Reading a nanobody interface on an AlpA family regulator

This nanobody covers a largely helical patch of an AlpA family phage regulatory protein from Burkholderiaceae, along with the loops beside it. Every structure and outcome here is a computational prediction, untested by experiment.

Target: MLNAKKLGLEVFLRESQLLGERFVPFTKATLWRKVRDKSFPQPVKLSAGVTAWKLSDVQEWQRAQLAAAGAQ

Starting nanobody: QVQLQESGGGLVQAGGSLRLSCAASGGNFEEKYVAWFRQAPGKAREFAAGITVIVGRTDYEDSVKGRFTISRDNAKNTMYLQMNSLKPEDTAVYYCAATILEFDDNGESFTQRFYWGKGTQVTVSS

Predicted complex (target, then binder):
Amino acid sequence: MLNAKKLGLEVFLRESQLLGERFVPFTKATLWRKVRDKSFPQPVKLSAGVTAWKLSDVQEWQRAQLAAAGAQ
Amino acid sequence: QVQLQESGGGLVQAGGSLRLSCAASGGNFEEKYVAWFRQAPGKAREFAAGITVIVGRTDYEDSVKGRFTISRDNAKNTMYLQMNSLKPEDTAVYYCAATILEFDDNGESFTQRFYWGKGTQVTVSS
Repeated sequence: MLNAKKLGLEVFLRESQLLGERFVPFTKATLWRKVRDKSFPQPVKLSAGVTAWKLSDVQEWQRAQLAAAGAQ
Repeated sequence: QVQLQESGGGLVQAGGSLRLSCAASGGNFEEKYVAWFRQAPGKAREFAAGITVIVGRTDYEDSVKGRFTISRDNAKNTMYLQMNSLKPEDTAVYYCAATILEFDDNGESFTQRFYWGKGTQVTVSS
């Protein structure tokens, strides 16, 4: 189940949603490597112990990936 | 191999409307993110509008927000771009681009690939 805030325009994705629903093609290890080296968006803390990604940031990353592919 | 085919481009007067289509076909695949990019004469290609297919969430460049609307027929793997209140500044080649998961014959493995269409010209006269 997607963890979305009903009142805002923003959708937040937990790691399990991001990976399990294949928003990105990564393993867990790959995801966190890309976060560490800043090649994927940084997560935000929604509360203590709750880490998630803004869908808007993931979408921005996705369109950048497409743009780069088209430059070839 | 998946192919993306754009259609619906043409010449239109300022204030008019056009509807672009992007149909994906070929093989066993799932579209993850599909977007329109545009390239105006003498400018870099820029993002215009996109959709995250699994959740149906659209995103728009500020300059087109409120005037352009994406819709999608998931059964036909076809994305549409309704362009209203067109301005001369919207003149560009519009490209469809997609992030696609392609499955093998057994559906047991997949490869993520990026595809781009050849583009369709939109010209808005004043």

Numbering runs sequentially along each chain, without an antibody scheme. The patch includes a helical stretch from Leu55 to Gly70 and a loop carrying Arg22, Phe23 and Pro25. Each mutant makes one swap in the current lead, the best design so far, and is compared with it.

Q: Is Tyr33Trp predicted to weaken binding?

A: Yes, greatly. The binder's Tyr33, in CDR1, rests against target Gln62, Arg63 and Leu66. With tryptophan, no reliable complex emerges, perhaps because the larger ring cannot fit against the helix.

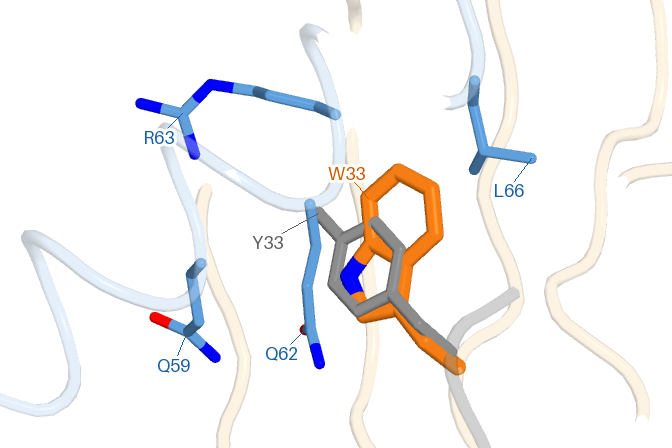
Tyr33Trp overlaid on the earlier pose near target Gln62, Arg63 and Leu66, with the old side chain gray, the new one orange and target residues blue. Throughout, dashed lines are the polar contacts of just the one model drawn; only those that persist from model to model count as bonds in the text.

Q: Does Asp59Lys cost us any predicted binding?

A: Yes, a great deal. The binder's Asp59, in CDR2, forms a salt bridge with target Arg63. Lysine cannot make that pairing and brings a like charge, which may explain why the mutant has no dependable pose.

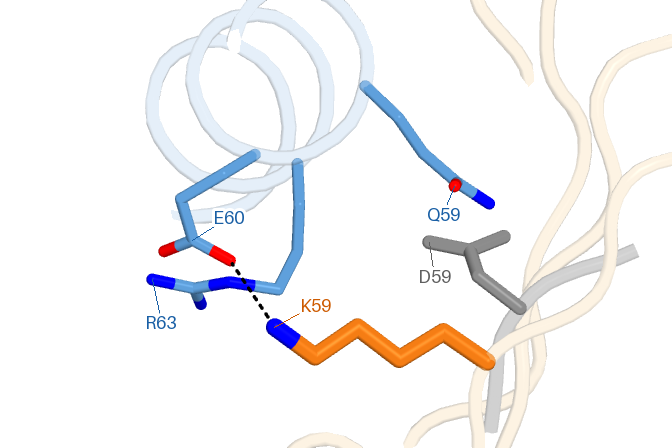
Asp59Lys beside target Gln59, Glu60 and Arg63.

Q: Is the Val55His variant expected to bind worse?

A: Yes, far worse. The binder's Val55, in CDR2, leans on target Phe23. Histidine is larger and more polar, probably a poor match for this greasy contact, and its complex is uncertain.

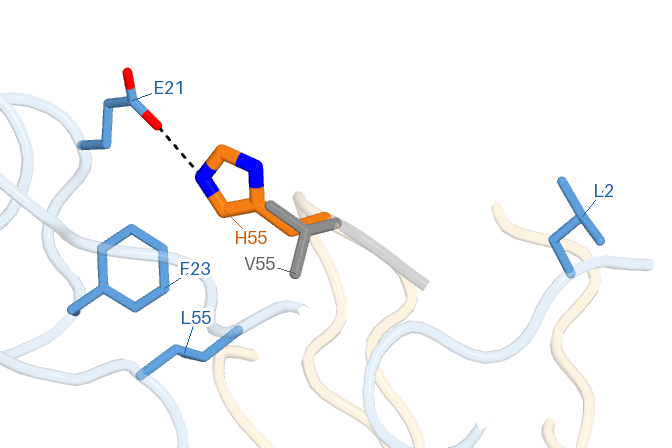
Val55His near target Glu21, Phe23 and Leu55.

Q: How does Ile54Asp affect the modelled bound state?

A: It is essentially unaltered. In CDR2, Ile54 touches target Glu21 and Phe23, while aspartate keeps only Phe23. The binder's Val55 gains contact with target Leu55, and its Lys32 loses a hydrogen bond to the Arg22 backbone. These shifts may offset each other, and Ile54 stays.

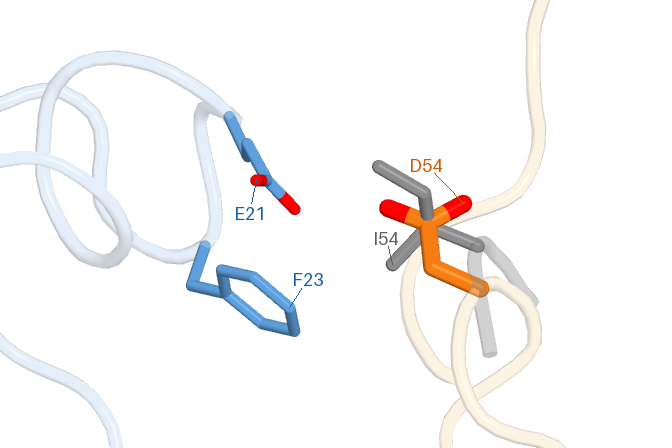
Ile54Asp with target Glu21 and Phe23.

Q: Does Asp59Tyr make for a weaker predicted binder?

A: Yes, much weaker. Tyrosine replaces the acid facing target Arg63 with a bulky neutral ring, and the nanobody cannot be placed reliably. Trouble evidently arises even without a positive charge.

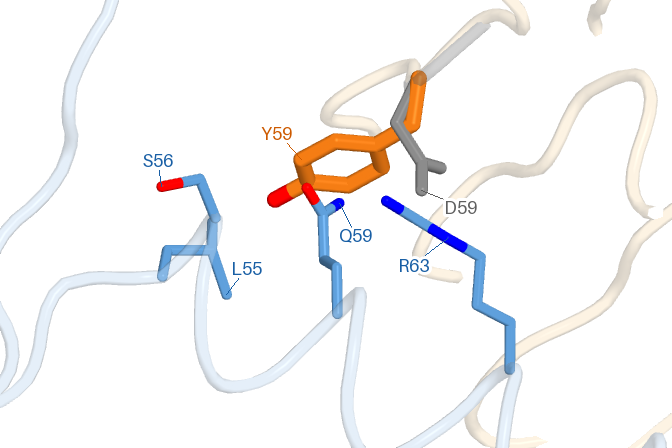
Asp59Tyr overlaid on the earlier pose near target Gln59 and Arg63.

Q: Does Thr99Arg cost anything in computed binding?

A: Yes, binding drops. Thr99, in CDR3, only grazes target Leu66. Arginine reaches the backbone of target Phe23 with a hydrogen bond, while the binder's Glu30 loses its salt bridge to Arg22. A long, charged side chain may be ill suited beside the leucine.

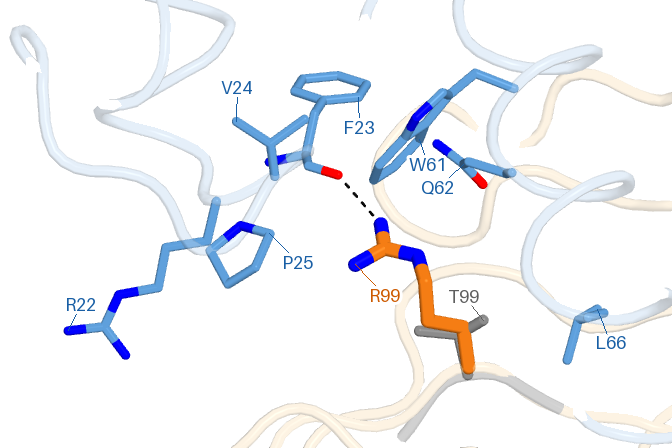
Thr99Arg among target Arg22, Phe23, Gln62 and Leu66.

Q: Should we expect the Arg57Leu variant to bind worse?

A: Yes, by a wide margin. Arg57, in CDR2, hydrogen-bonds to the backbone of target Leu9, lies against Leu55 and bonds to Gln59 through its own backbone. The leucine mutant finds no convincing pose, plausibly because its side chain cannot supply the bond to Leu9.

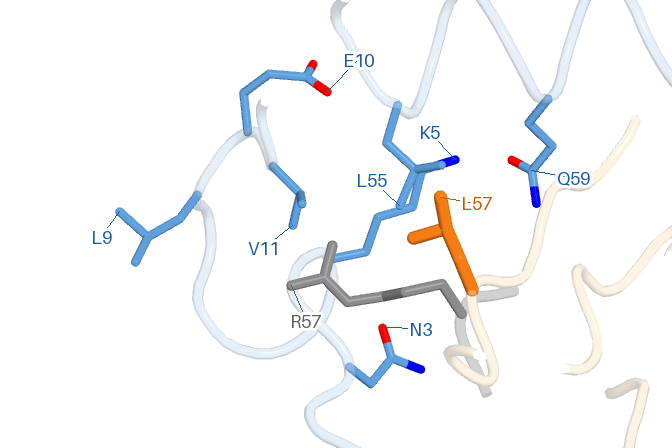
Arg57Leu near target Leu9, Leu55 and Gln59.

Q: What does Val55Gln do to the predicted complex?

A: It destabilises it severely. Valine's contact with target Phe23 gives way to an unresolved binding mode. Like histidine, glutamine is longer and more polar, suggesting that this spot prefers something compact and hydrophobic.

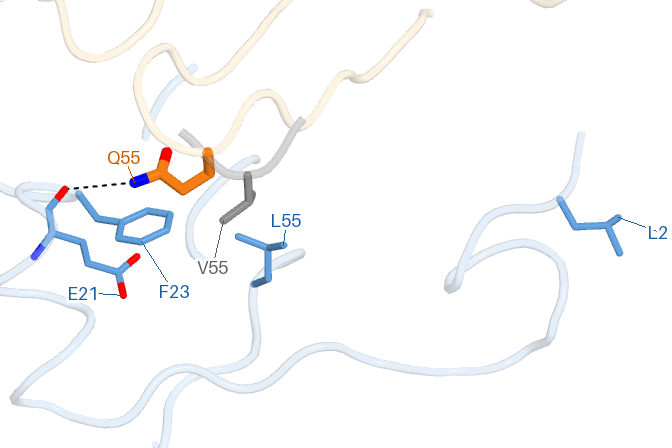
Val55Gln near target Glu21, Phe23 and Leu55.

Q: Is Asp59Ala predicted to weaken binding?

A: Yes, sharply, leaving no trustworthy pose. Alanine adds neither bulk nor charge, so the missing salt bridge to target Arg63 is the likeliest problem shared by the swaps here.

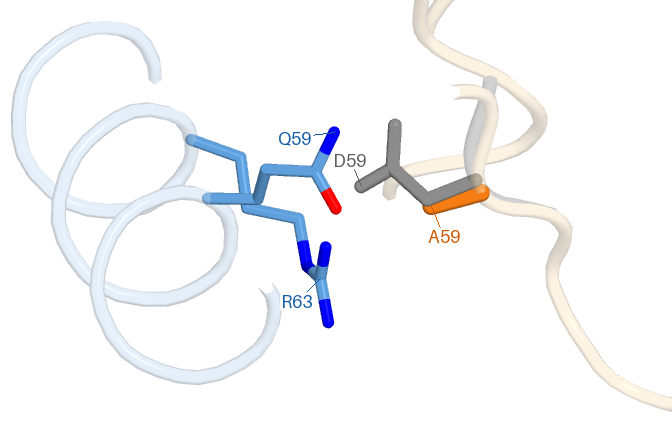
Asp59Ala overlaid on the earlier pose beside target Gln59 and Arg63.

Q: Does Phe103Tyr cost us any modelled binding?

A: No, it gains binding and becomes the current lead. Phe103, in CDR3, hardly reaches target Arg22, whereas tyrosine hydrogen-bonds to it, presumably through the added hydroxyl. That appears to outweigh the loss of the binder's Glu30 salt bridge to Arg22 and its Lys32 bond to that residue's backbone.

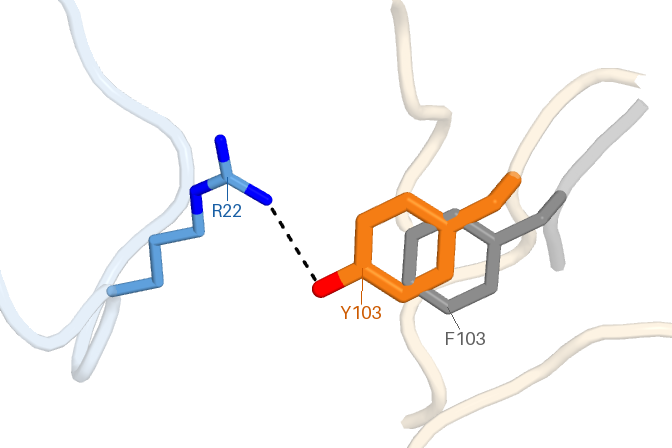
Phe103Tyr with target Arg22.

Q: Is the Phe110Leu variant expected to bind worse?

A: Yes, worse. In the current lead, Phe110 of CDR3 sits against target Arg22 and Pro25, and leucine retains only Arg22. A flat aromatic ring may make a better partner for arginine than a branched aliphatic chain does.

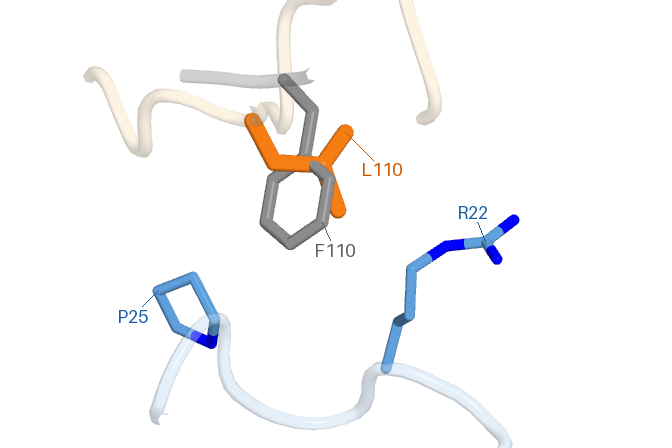
Phe110Leu with target Arg22 and Pro25.

Q: How would you characterise the modelled impact of Thr52Ile?

A: The bound state is strongly destabilised. Thr52, in CDR2, touches target Phe23 and hydrogen-bonds to Gln59. Isoleucine contacts Phe23, Leu55 and Gln59 but cannot make that bond. The binder's Gly56 backbone gains a bond to target Lys5, while its Asp59 loses contact with target Gln59. The extra packing apparently cannot replace threonine's hydroxyl.

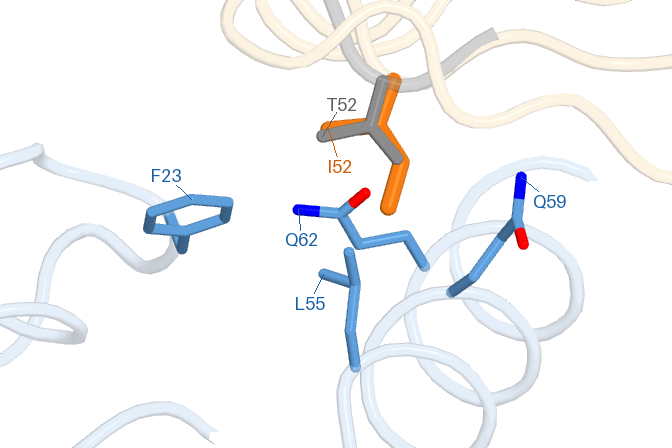
Thr52Ile among target Phe23, Leu55 and Gln59.

Q: Does Phe114Glu make for a weaker predicted binder?

A: Yes, far weaker. Phe114, in CDR3, covers target Gln65, Leu66 and Ala69. Glutamate yields no credible complex, probably because it offers a charge to a largely nonpolar stretch of helix.

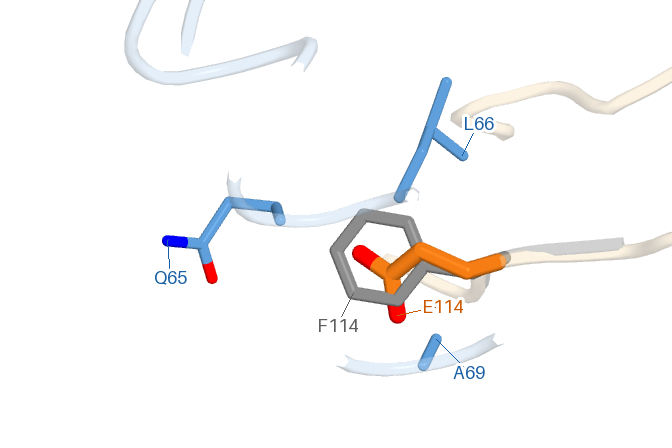
Phe114Glu near target Gln65, Leu66 and Ala69.

Q: Does Thr99Ile cost anything in computed binding?

A: No, it gains a great deal and joins Tyr103 in the current lead. Where threonine merely brushes target Leu66, isoleucine nestles against both Leu66 and Gln62. The binder's framework Arg45 loses its hydrogen bond to the target Gly70 backbone, seemingly a small price. Taken with the arginine mutant, this suggests a space best filled by a medium-sized hydrophobic side chain.

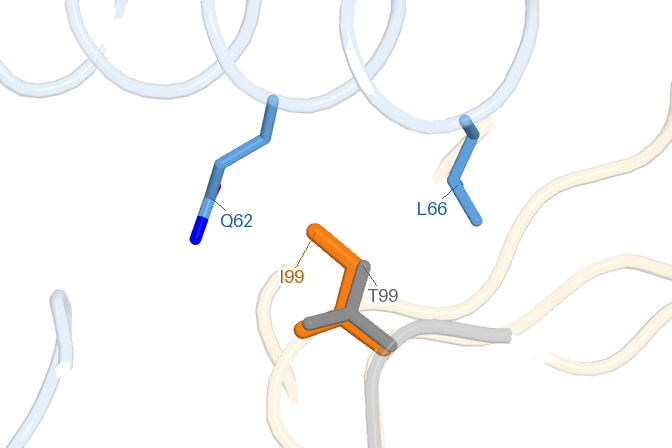
Thr99Ile with target Gln62 and Leu66.

Q: Should we expect the Arg57Pro variant to bind worse?

A: Yes, much worse. Proline preserves the contact with target Leu55 and the backbone bond to Gln59, but loses the bond to Leu9. The binder's Ile54 also comes away from target Glu21 and Phe23. Proline may distort CDR2, though what it shares with leucine is the lack of arginine's long, hydrogen-bonding side chain.

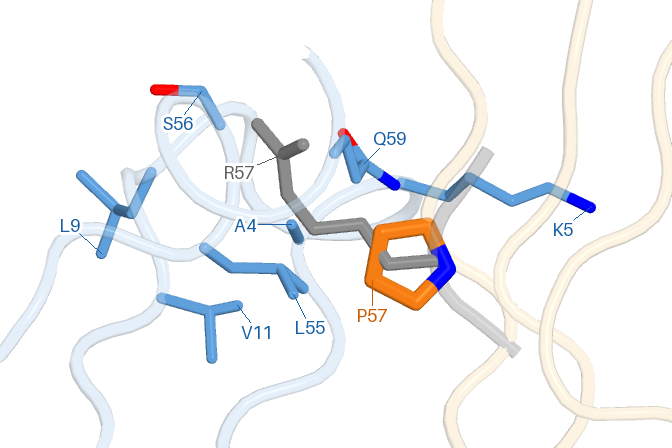
Arg57Pro near target Leu9, Leu55 and Gln59.

Q: What does Asp59Phe do to the predicted complex?

A: It destabilises it badly. In the current lead, the binder's Asp59 touches target Gln59 as well as pairing with Arg63. Phenylalanine leaves the pose in doubt, like every other replacement here, again pointing to a need for the negative charge.

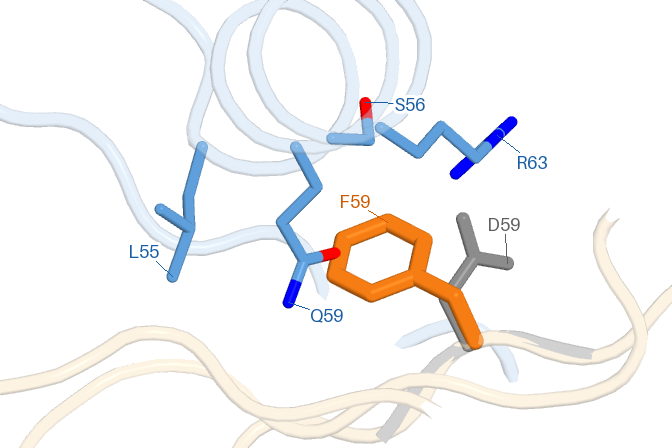
Asp59Phe overlaid on the earlier pose near target Gln59 and Arg63.

Q: Is Phe110Tyr predicted to weaken binding?

A: No, binding is about the same, and Phe110 stays. Tyrosine keeps the contact with target Arg22 and gives up Pro25, just as leucine does. The contacts alone therefore do not explain their different outcomes, though the aromatic ring may.

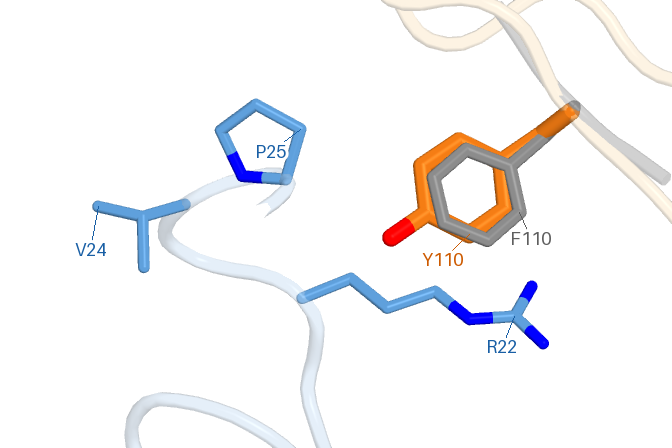
Phe110Tyr with target Arg22, Val24 and Pro25.

The best design overall carries Thr99Ile and Phe103Tyr, both in CDR3. Its interface is modelled with confidence, and it is predicted to bind far better than the starting nanobody.

Final nanobody: QVQLQESGGGLVQAGGSLRLSCAASGGNFEEKYVAWFRQAPGKAREFAAGITVIVGRTDYEDSVKGRFTISRDNAKNTMYLQMNSLKPEDTAVYYCAAIILEYDDNGESFTQRFYWGKGTQVTVSS

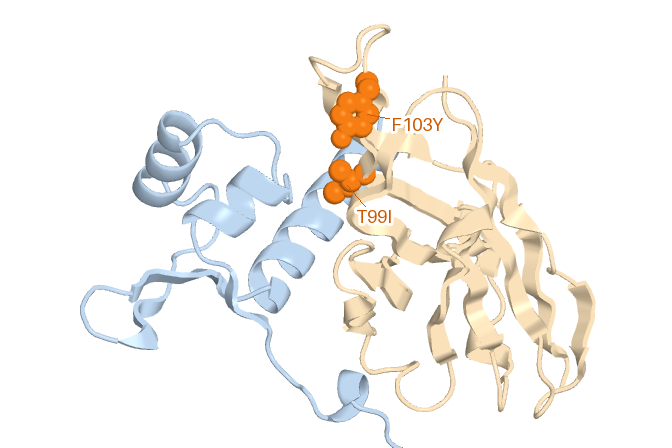
The whole final complex, with the target pale blue, the binder pale orange and the Ile99 and Tyr103 side chains as orange spheres.

So what does this target want? The predictions favor a hydrophobic cover around target Leu66, supplied by the binder's Tyr33, Ile99 and Phe114, with framework Phe37 and Trp116 alongside. Near target Arg22, they favor a tyrosine hydroxyl at binder position 103 and an aromatic ring at 110.

In CDR2, they favor keeping specific partners: Asp59 for target Arg63, Thr52 for target Gln59, Arg57 for the target Leu9 backbone, and compact Val55 against target Phe23. Binder position 54 looks more forgiving, since it accepts aspartate.

The changes to avoid in the binder, by these predictions, are tryptophan at 33, larger polar side chains at 55, arginine at 99, leucine at 110, glutamate at 114, and trading away the polar contacts at 52, 57 or 59. Both predicted gains come from positions that start out only skimming the target, where a modest change adds a contact suited to the neighbouring surface.